The target is the endoribonuclease YbeY from Acidiferrobacter, or possibly one domain of it. Its site spans a strand surface, a short helix and neighbouring loops, mixing aromatic and charged side chains.

Target sequence: MHIDLAVACDDCAVPSRPALVRWCKAALTEAEGSVRVGLRVVAEPEAAELNGRFRGRPGPTNVLSFPYDDVSLGKTRFLGDIVICAPLVKAEAARAGCPENAHWAHLVIHGILHLQGFDHETDQDARVMEARETRILTGLGFTDPYR

Starting antibody Fv: VH: DVQLQESGPSLVKPSQTLSLTCSVTGDSVTKGYWSWIRKFPGNRLEYMGFVRNKGNIFYNPSLKSRISITRDTSKNQYYLDLNSVTTEDTATYYCANRGLAYWGQGTLVTVSA VL: DIVLTQSPATLSVTPGNSVSLSCRASQSVQFRLHWYQQKSHESPRLLIKYADFLESGIPSRFSGSGSGTDFTLSINSVETEDFGMYFCQQDDLGLYTFGGGTKLEIK

Predicted starting complex, target first:
Amino acid sequence: MHIDLAVACDDCAVPSRPALVRWCKAALTEAEGSVRVGLRVVAEPEAAELNGRFRGRPGPTNVLSFPYDDVSLGKTRFLGDIVICAPLVKAEAARAGCPENAHWAHLVIHGILHLQGFDHETDQDARVMEARETRILTGLGFTDPYR
Amino acid sequence: DVQLQESGPSLVKPSQTLSLTCSVTGDSVTKGYWSWIRKFPGNRLEYMGFVRNKGNIFYNPSLKSRISITRDTSKNQYYLDLNSVTTEDTATYYCANRGLAYWGQGTLVTVSA
Amino acid sequence: DIVLTQSPATLSVTPGNSVSLSCRASQSVQFRLHWYQQKSHESPRLLIKYADFLESGIPSRFSGSGSGTDFTLSINSVETEDFGMYFCQQDDLGLYTFGGGTKLEIK
């Protein structure tokens, strides 16, 4: 598992690379082969620009997923990019009264599942995805994020 | 082996819709991501967009309201529709997988009165 | 959008000599820079993914290097089949852009 980490956010607290790798690995549905993923950590202005440009929605959002399932790299598979707005992660964790690292882990796992084709467009799809997120997070020692 | 082949008209009049078909063999359009790219006179390449396994789409923002990419899984084909064309849309059009490792042969479409 | 600038626009070389082609990005693309060859009347052919990964079936005389904003495609001992157009391409969150190309021609 290889993470291409780009931190474009001054003075942001970002989890360690080993923690990010551990969380991304836990969210993979396939155990074989080398996997590569991009992770960009941004502040609110860039998150808002990306959300507007690629989703047509105003304001920043906590995580954006850009799937790119490229199998032409031989034995290495590039899943795509995840963009996480670190200030929003911090604010949301504070409002929810949960540890900041738990919220980071949840959003990273959420993004990785999206890159692999999971979605939450219907109520049924959302329940399937949330159940998988909960199983992964509790297996890592975190509490259920949907309680 | 994955093979892609473009088909459609070579001449389209201004203001009409340019419609192209990509036929895929050796893989299923229900898997992965399937793209359209065009090459203008003067060697400028432009990525137009893709469609993926559940019908989700991405369009180049420069083409947003004019472009539609769809698929027919029973025929193992995907399609490009470009509305309201002008002479500036004259280009060679390619279909390709998203990773751009497998390309069709390309089809020249001329937009002329 | 990220702009990719390729130089030189045309590069003349005698077969057997080595060459390097430059691609510069207007902002960092980290390692997400890919190289293609296109000969007359052919479709683009992927040579190198992710700056330095040689695609299967591409001769080992091709190599890539660089990261961030400055990238190089190198051809060691150019062969006659290598003449044609060379393009760099990047991916920024699903939007691909291409360089303007370098024409490699016989000297």

Every structure and every effect on binding here comes from a model's prediction of the interface, not from measurement. Numbering is sequential along each chain. Antibody residues are marked VH or VL, and unmarked residues belong to the target. The parent sequence is the best design so far.

Problem: VH Gly99 has no steady contact, and VL Phe31 rests on Asp4 and Arg36. What do VH Gly99Glu and VL Phe31Tyr do?

Solution: The design is far less likely to bind, by the model. It finds no convincing placement on the target, so contacts cannot tell us which substitution is responsible.

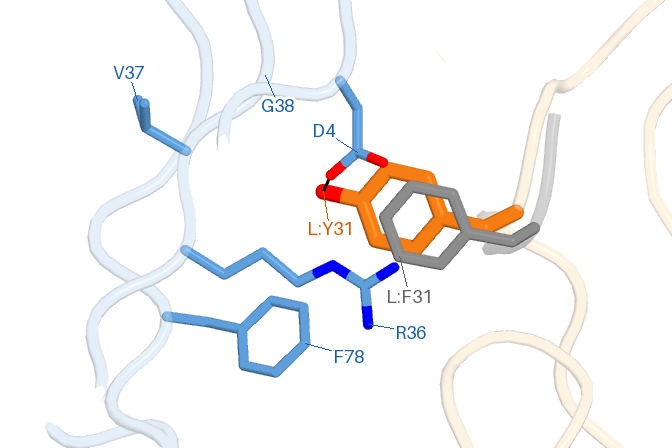
VL Phe31Tyr near Asp4, Arg36 and Phe78, with the old side chain gray, the new one orange and the target blue. In every panel, a dashed line is a polar contact in that particular model; the text follows the consensus of the predictions, so the two can differ.

Problem: VH Phe58 lies against Phe54, and VL Asp91 sits near the like-charged Asp81. What follows from VH Phe58Tyr and VL Asp91Glu?

Solution: Predicted binding is essentially unchanged, and the parent stays. The pose shifts and VH Tyr58 adds Arg53, but VL Glu91 presumably preserves the repulsion.

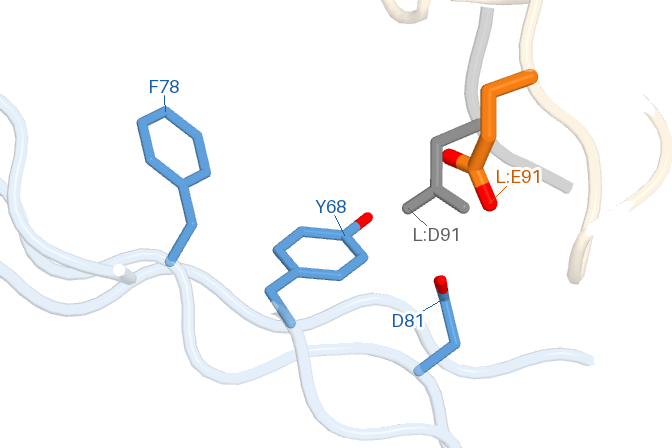
VL Asp91Glu with Tyr68, Phe78 and Asp81.

Problem: VH Gly55 has no steady partner, and VL Asp91 still faces Asp81. How do VH Gly55Glu and VL Asp91Phe fare?

Solution: The modelled interface improves greatly, giving a new parent sequence. In a shifted pose, VL Phe91 meets Tyr68, while VH Glu55 touches Glu121 despite their like charges. Trading repulsion for aromatic packing is a plausible cause, though neither substitution is tested alone.

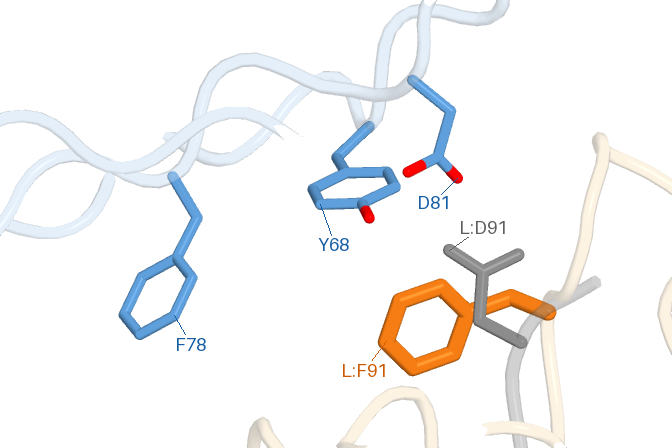
VL Asp91Phe with Tyr68, Phe78 and Asp81.

Problem: VH Arg52 grazes Gly117, VH Phe58 touches Phe54, and VH Arg98 touches Asp69. VL Tyr50 covers Tyr68, Asp70 and Phe78, hydrogen-bonding to Asp70. What about VH Arg52Thr, Phe58Ile and Arg98Trp with VL Tyr50Arg?

Solution: The design comes out far behind in the prediction. VH Trp98 reaches Pro67 and Tyr68, and VL Arg50 forms a salt bridge with Asp70 but leaves both aromatic rings. That lost packing may outweigh the gains.

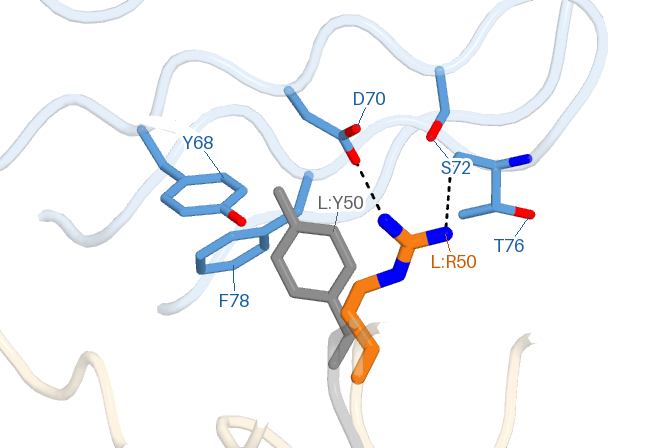
VL Tyr50Arg with Tyr68, Asp70 and Phe78.

Problem: VH Tyr102 touches Val71, VL Arg32 bonds to Tyr68 and Asp81, VL Phe91 lies on Tyr68, and VL Leu95 brushes Arg53 and Phe54. What happens with VH Tyr102Ile and VL Arg32Lys, Phe91Met and Leu95Ser?

Solution: Predicted binding is sharply reduced. VL Lys32 keeps the Asp81 salt bridge but loses the Tyr68 hydrogen bond, and VH Ile102 and VL Met91 disengage. Loosening two holds on Tyr68 probably contributes.

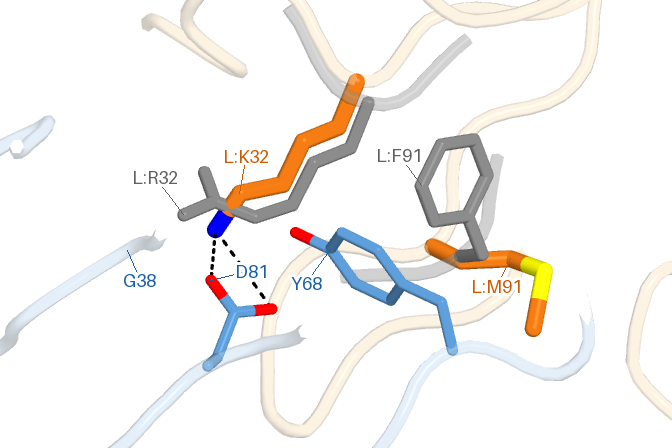
VL Arg32Lys and Phe91Met with Tyr68 and Asp81.

Problem: VL Gln30 skims Asp4, Leu5 and Ala6, while VL Phe53 has no steady contact. What do VL Gln30Asp and Phe53Tyr bring?

Solution: This design is more likely to bind, by the model, and becomes the parent. VL Tyr53 settles against Phe78, which may compensate for placing VL Asp30 near the acidic Asp4.

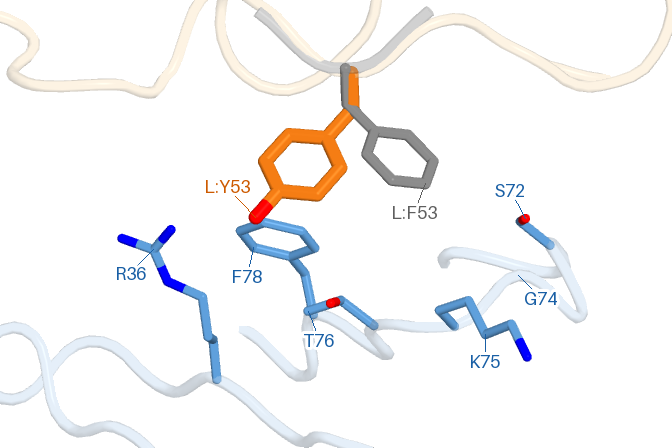
VL Phe53Tyr with Arg36, Thr76 and Phe78.

Problem: VL Tyr53 lies on Phe78, and VL Gly94 only grazes Phe54 and Phe66. Where do VL Tyr53Gly and Gly94Arg lead?

Solution: The modelled interface deteriorates. VL Gly53 has no side chain to offer Phe78, and VL Arg94 brings positive charge close to Arg40. Either could explain the decline.

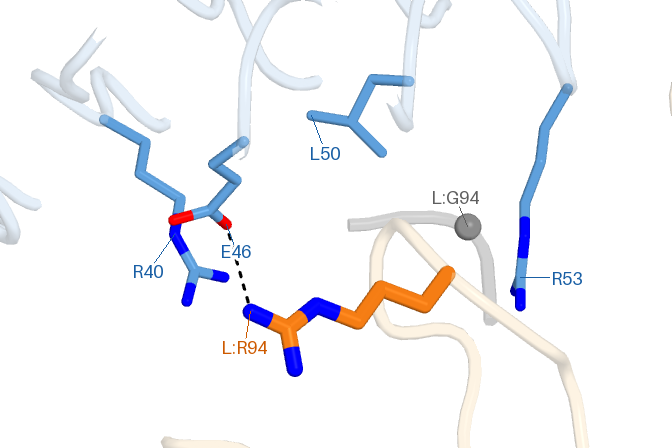
VL Gly94Arg with Arg40, Leu50 and Arg53, the old binder laid onto the new pose.

Problem: VH Asn56 has no steady partner, and VL Leu95 touches Arg53 and Phe54. What do VH Asn56Met and VL Leu95Met change?

Solution: The design comes out level in the prediction and is not kept. VH Met56 reaches Phe54 and Phe66, and VL Met95 keeps the leucine's partners. Lost contacts with Asp69, Gly117 and Glu121 may offset the gain.

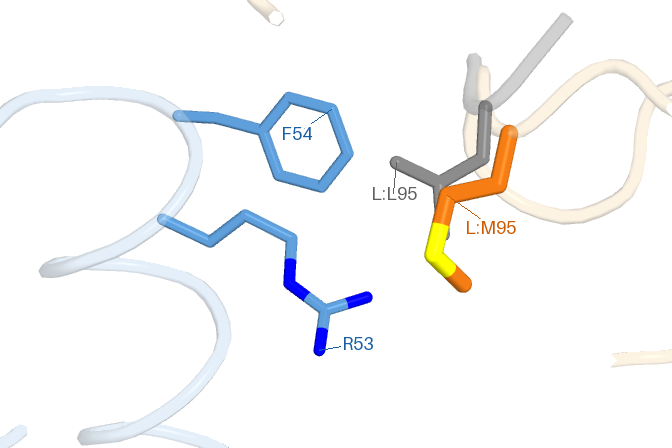
VL Leu95Met with Arg53 and Phe54.

Problem: VH Asn56 is free, VH Ile57 brushes Phe54, VH Phe58 lies against it, and VL Asp92 sits near Asp81. What about VH Asn56Met, Ile57Arg and Phe58Tyr with VL Asp92Tyr?

Solution: Predicted binding is improved, and all four pass into the parent. VH Met56 and Tyr58 flank Phe54, and VH Arg57 bonds to it backbone to backbone. VL Tyr92 replaces a repulsion with packing on Asp81 and a hydrogen bond to Arg40. Since VH Met56 and Tyr58 each appeared in a level design, the other two substitutions, or the combination, may matter most.

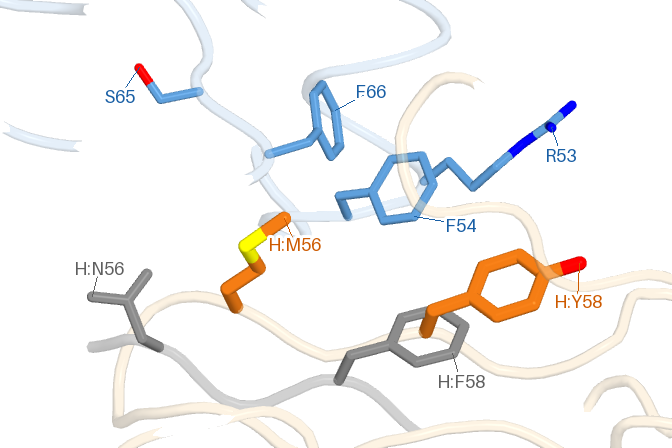
VH Phe58Tyr and Asn56Met with Arg53, Phe54 and Phe66.

Problem: VH Tyr58 and VL Leu95 touch Phe54, while VL Phe31 and Tyr50 both lie against Tyr68 and Phe78. How do VH Tyr58His and VL Phe31Leu, Tyr50Arg and Leu95Ala fare?

Solution: The modelled interface deteriorates badly. VH His58 holds its contacts, but VL Leu31 disengages and VL Ala95 hardly reaches. VL Arg50 keeps Phe78 and pairs with Asp4, but approaches the like-charged Arg36. Removing two rings from Tyr68 is a likely cost.

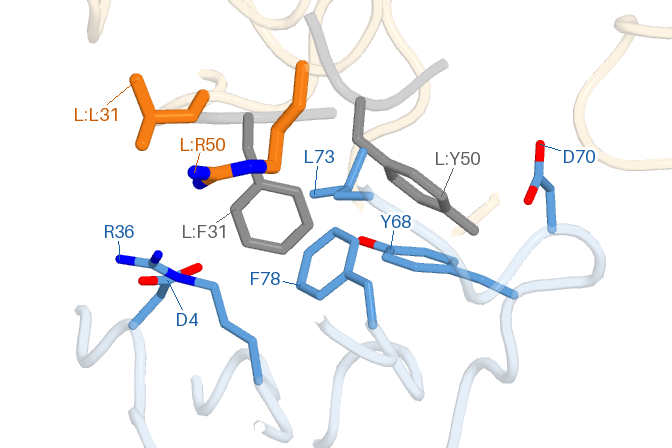
VL Tyr50Arg and Phe31Leu with Asp4, Arg36, Tyr68 and Phe78.

Problem: VH Lys31 pairs with Asp119, VH Asn53 grazes Glu121, VH Arg57 bonds to Phe54, and VL Tyr92 engages Arg40 and Asp81. What follows from VH Lys31Trp, Asn53Gln and Arg57His with VL Tyr92His?

Solution: The design is less likely to bind, by the model. VH His57 keeps the backbone bond, which needs no particular side chain. The Asp119 salt bridge disappears and VL His92 scarcely reaches Arg40, so either loss may be involved.

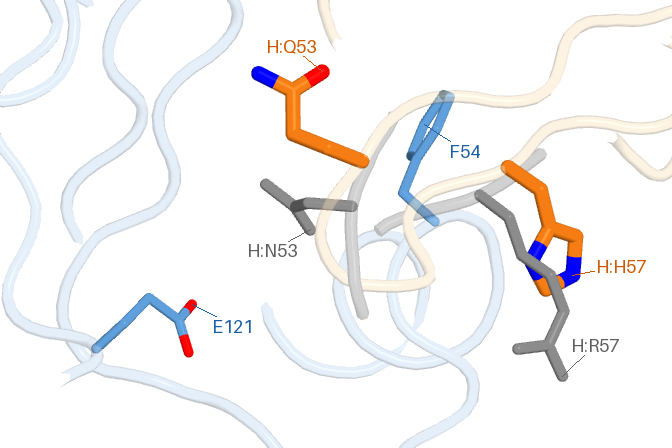
VH Arg57His and Asn53Gln with Phe54 and Glu121.

Problem: VH Lys31 pairs with Asp119, and VH Arg98 now only skims Asp69 and Val71. What do VH Lys31Arg and Arg98Gly do?

Solution: Predicted binding is about the same, and the parent stands. Neither new residue makes steady contact, suggesting that the Asp119 salt bridge is dispensable and that the previous decline has another cause.

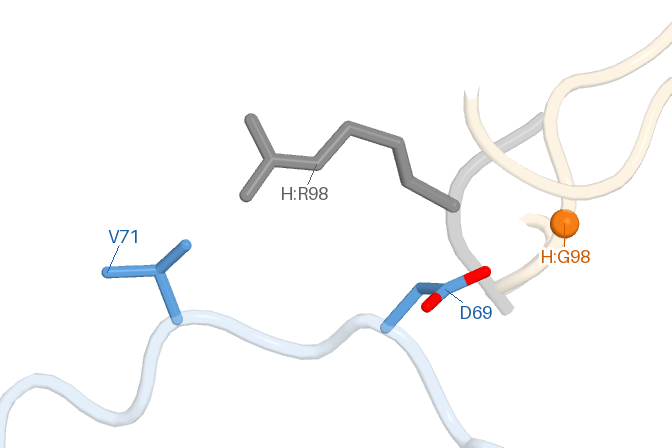
VH Arg98Gly with Asp69 and Val71.

Problem: VL Asp52 has no steady contact, and VL Leu95 touches Phe54. What about VL Asp52Ser and Leu95Met?

Solution: The modelled interface holds steady, so neither is adopted. VL Ser52 stays free, while VL Met95 touches Arg53 and Phe54. Leucine and methionine, both sizeable and hydrophobic, seem interchangeable here.

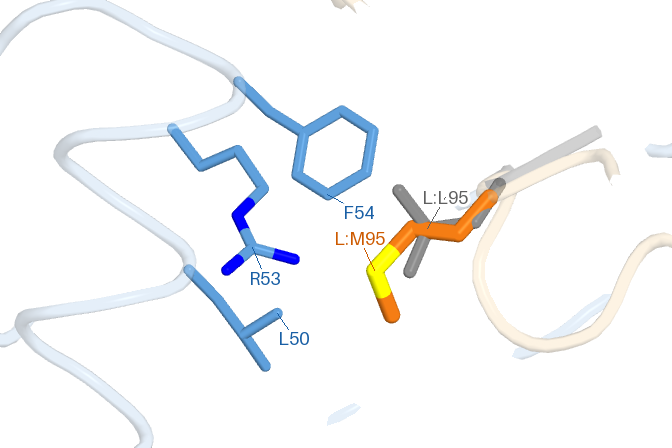
VL Leu95Met with Leu50, Arg53 and Phe54.

Problem: VH Gly32 grazes Asp69, VH Tyr33 and Arg52 grip Pro67 and Asp69, and VL Tyr50 covers Tyr68, Asp70 and Phe78. What happens with VH Gly32Ala, Tyr33Leu and Arg52Ile plus VL Tyr50Ser?

Solution: In the prediction, this design falls far behind. VH Leu33 keeps only packing on Pro67, VH Ile52 loses the Asp69 salt bridge, and VL Ser50 touches only Leu73. The target loop probably loses too many supports at once.

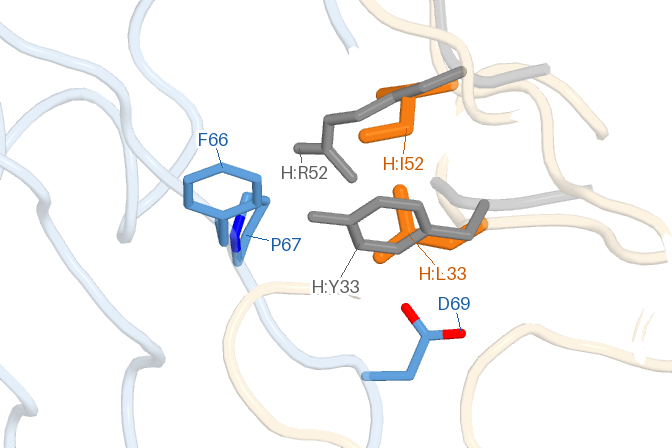
VH Tyr33Leu and Arg52Ile with Phe66, Pro67 and Asp69.

Problem: VH Tyr33 rests on Pro67 and Asp69, and VL Tyr50 on Tyr68, Asp70 and Phe78. How does this acidic loop receive VH Tyr33Lys and VL Tyr50Arg?

Solution: Predicted binding is greatly reduced. VH Lys33 makes hydrogen bonds and VL Arg50 pairs with Asp70, but the packing of both tyrosines is gone. Complementary charge apparently cannot replace these broad rings.

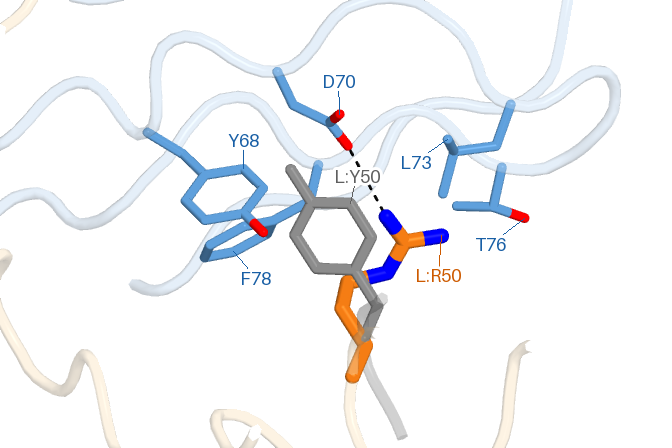
VL Tyr50Arg with Tyr68, Asp70 and Phe78.

Problem: VH Arg52 pairs with Asp69, VH Tyr58 touches Arg53 and Phe54, VH Arg98 skims Asp69, and VL Asp30 pairs with Arg36. What do VH Arg52Gln, Tyr58Met and Arg98Gln with VL Asp30Glu bring?

Solution: The design comes out behind in the prediction. VH Gln98 gains a bond to the Pro67 backbone, but VH Met58 leaves Arg53, and both salt bridges vanish while VL Glu30 remains near Asp4. Those losses plausibly dominate.

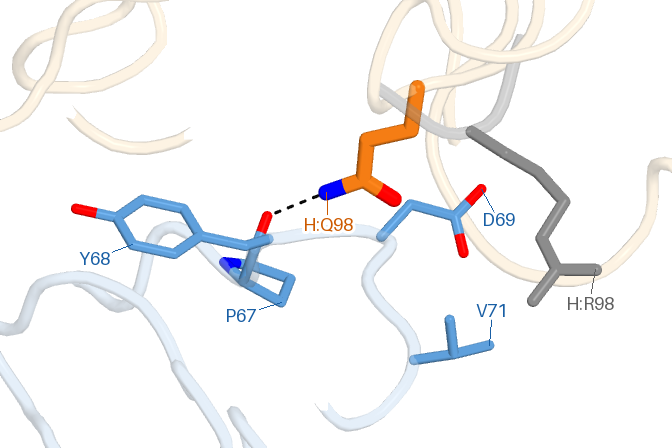
VH Arg98Gln with Pro67, Tyr68 and Asp69.

Problem: VH Met56 lies against Phe54 and Phe66, and VL Tyr96 has no steady contact. Where do VH Met56Phe and VL Tyr96Glu lead?

Solution: By the model, the design is about as likely to bind, and the parent remains. VH Phe56 keeps both partners and VL Glu96 stays free, suggesting that either hydrophobic side chain serves at VH 56.

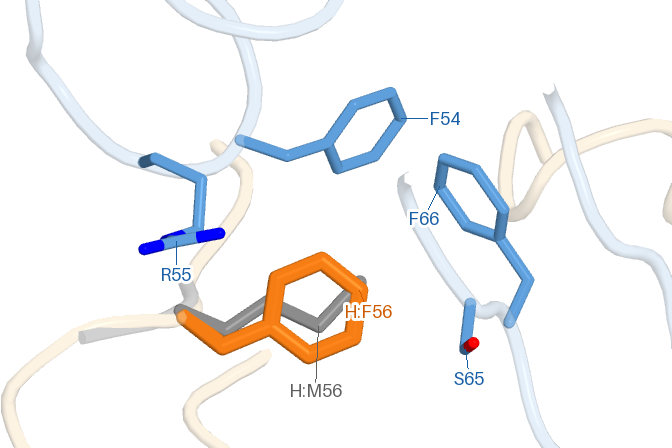
VH Met56Phe with Phe54 and Phe66.

The best design carries VH Gly55Glu, Asn56Met, Ile57Arg and Phe58Tyr with VL Gln30Asp, Phe53Tyr, Asp91Phe and Asp92Tyr. It comes out far ahead of the start, with a confidently predicted interface.

Final sequence: VH: DVQLQESGPSLVKPSQTLSLTCSVTGDSVTKGYWSWIRKFPGNRLEYMGFVRNKEMRYYNPSLKSRISITRDTSKNQYYLDLNSVTTEDTATYYCANRGLAYWGQGTLVTVSA VL: DIVLTQSPATLSVTPGNSVSLSCRASQSVDFRLHWYQQKSHESPRLLIKYADYLESGIPSRFSGSGSGTDFTLSINSVETEDFGMYFCQQFYLGLYTFGGGTKLEIK

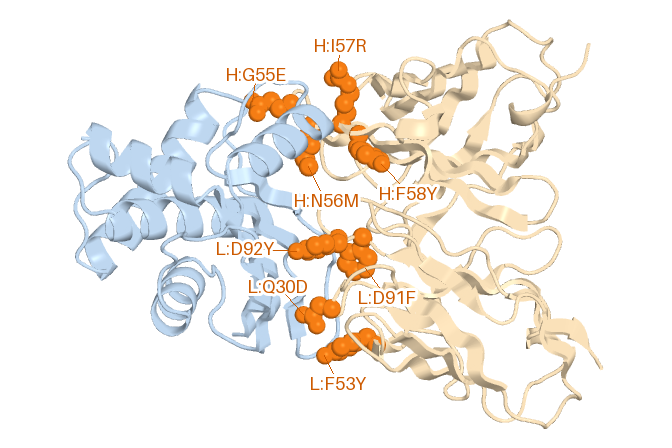
The final complex, with the target pale blue, the binder pale orange and side chains differing from the start as orange spheres.

What does this target want? The predictions favor aromatic rings at VL 31, 50, 53 and 91 around Tyr68 and Phe78, with VL Arg32 linking Tyr68 to Asp81. They favor VH Tyr33 and Arg52 on Pro67 and Asp69, and hydrophobic bulk at VH 56, VH 58 and VL 95 around Phe54. VL Tyr92 and Leu93 cover the surface near Asp81, and VL Asp30 pairs with Arg36. VH 31, VH 98, VL 52 and VL 96 appear more tolerant.

Although substitutions are always tested in groups, the predictions argue against acids at VL 91 and 92, positive charge at VL 94 beside Arg40, and trading packed rings for charged or small side chains. Every design that replaces VL Tyr50 falls far behind in the model, even when it gains a salt bridge.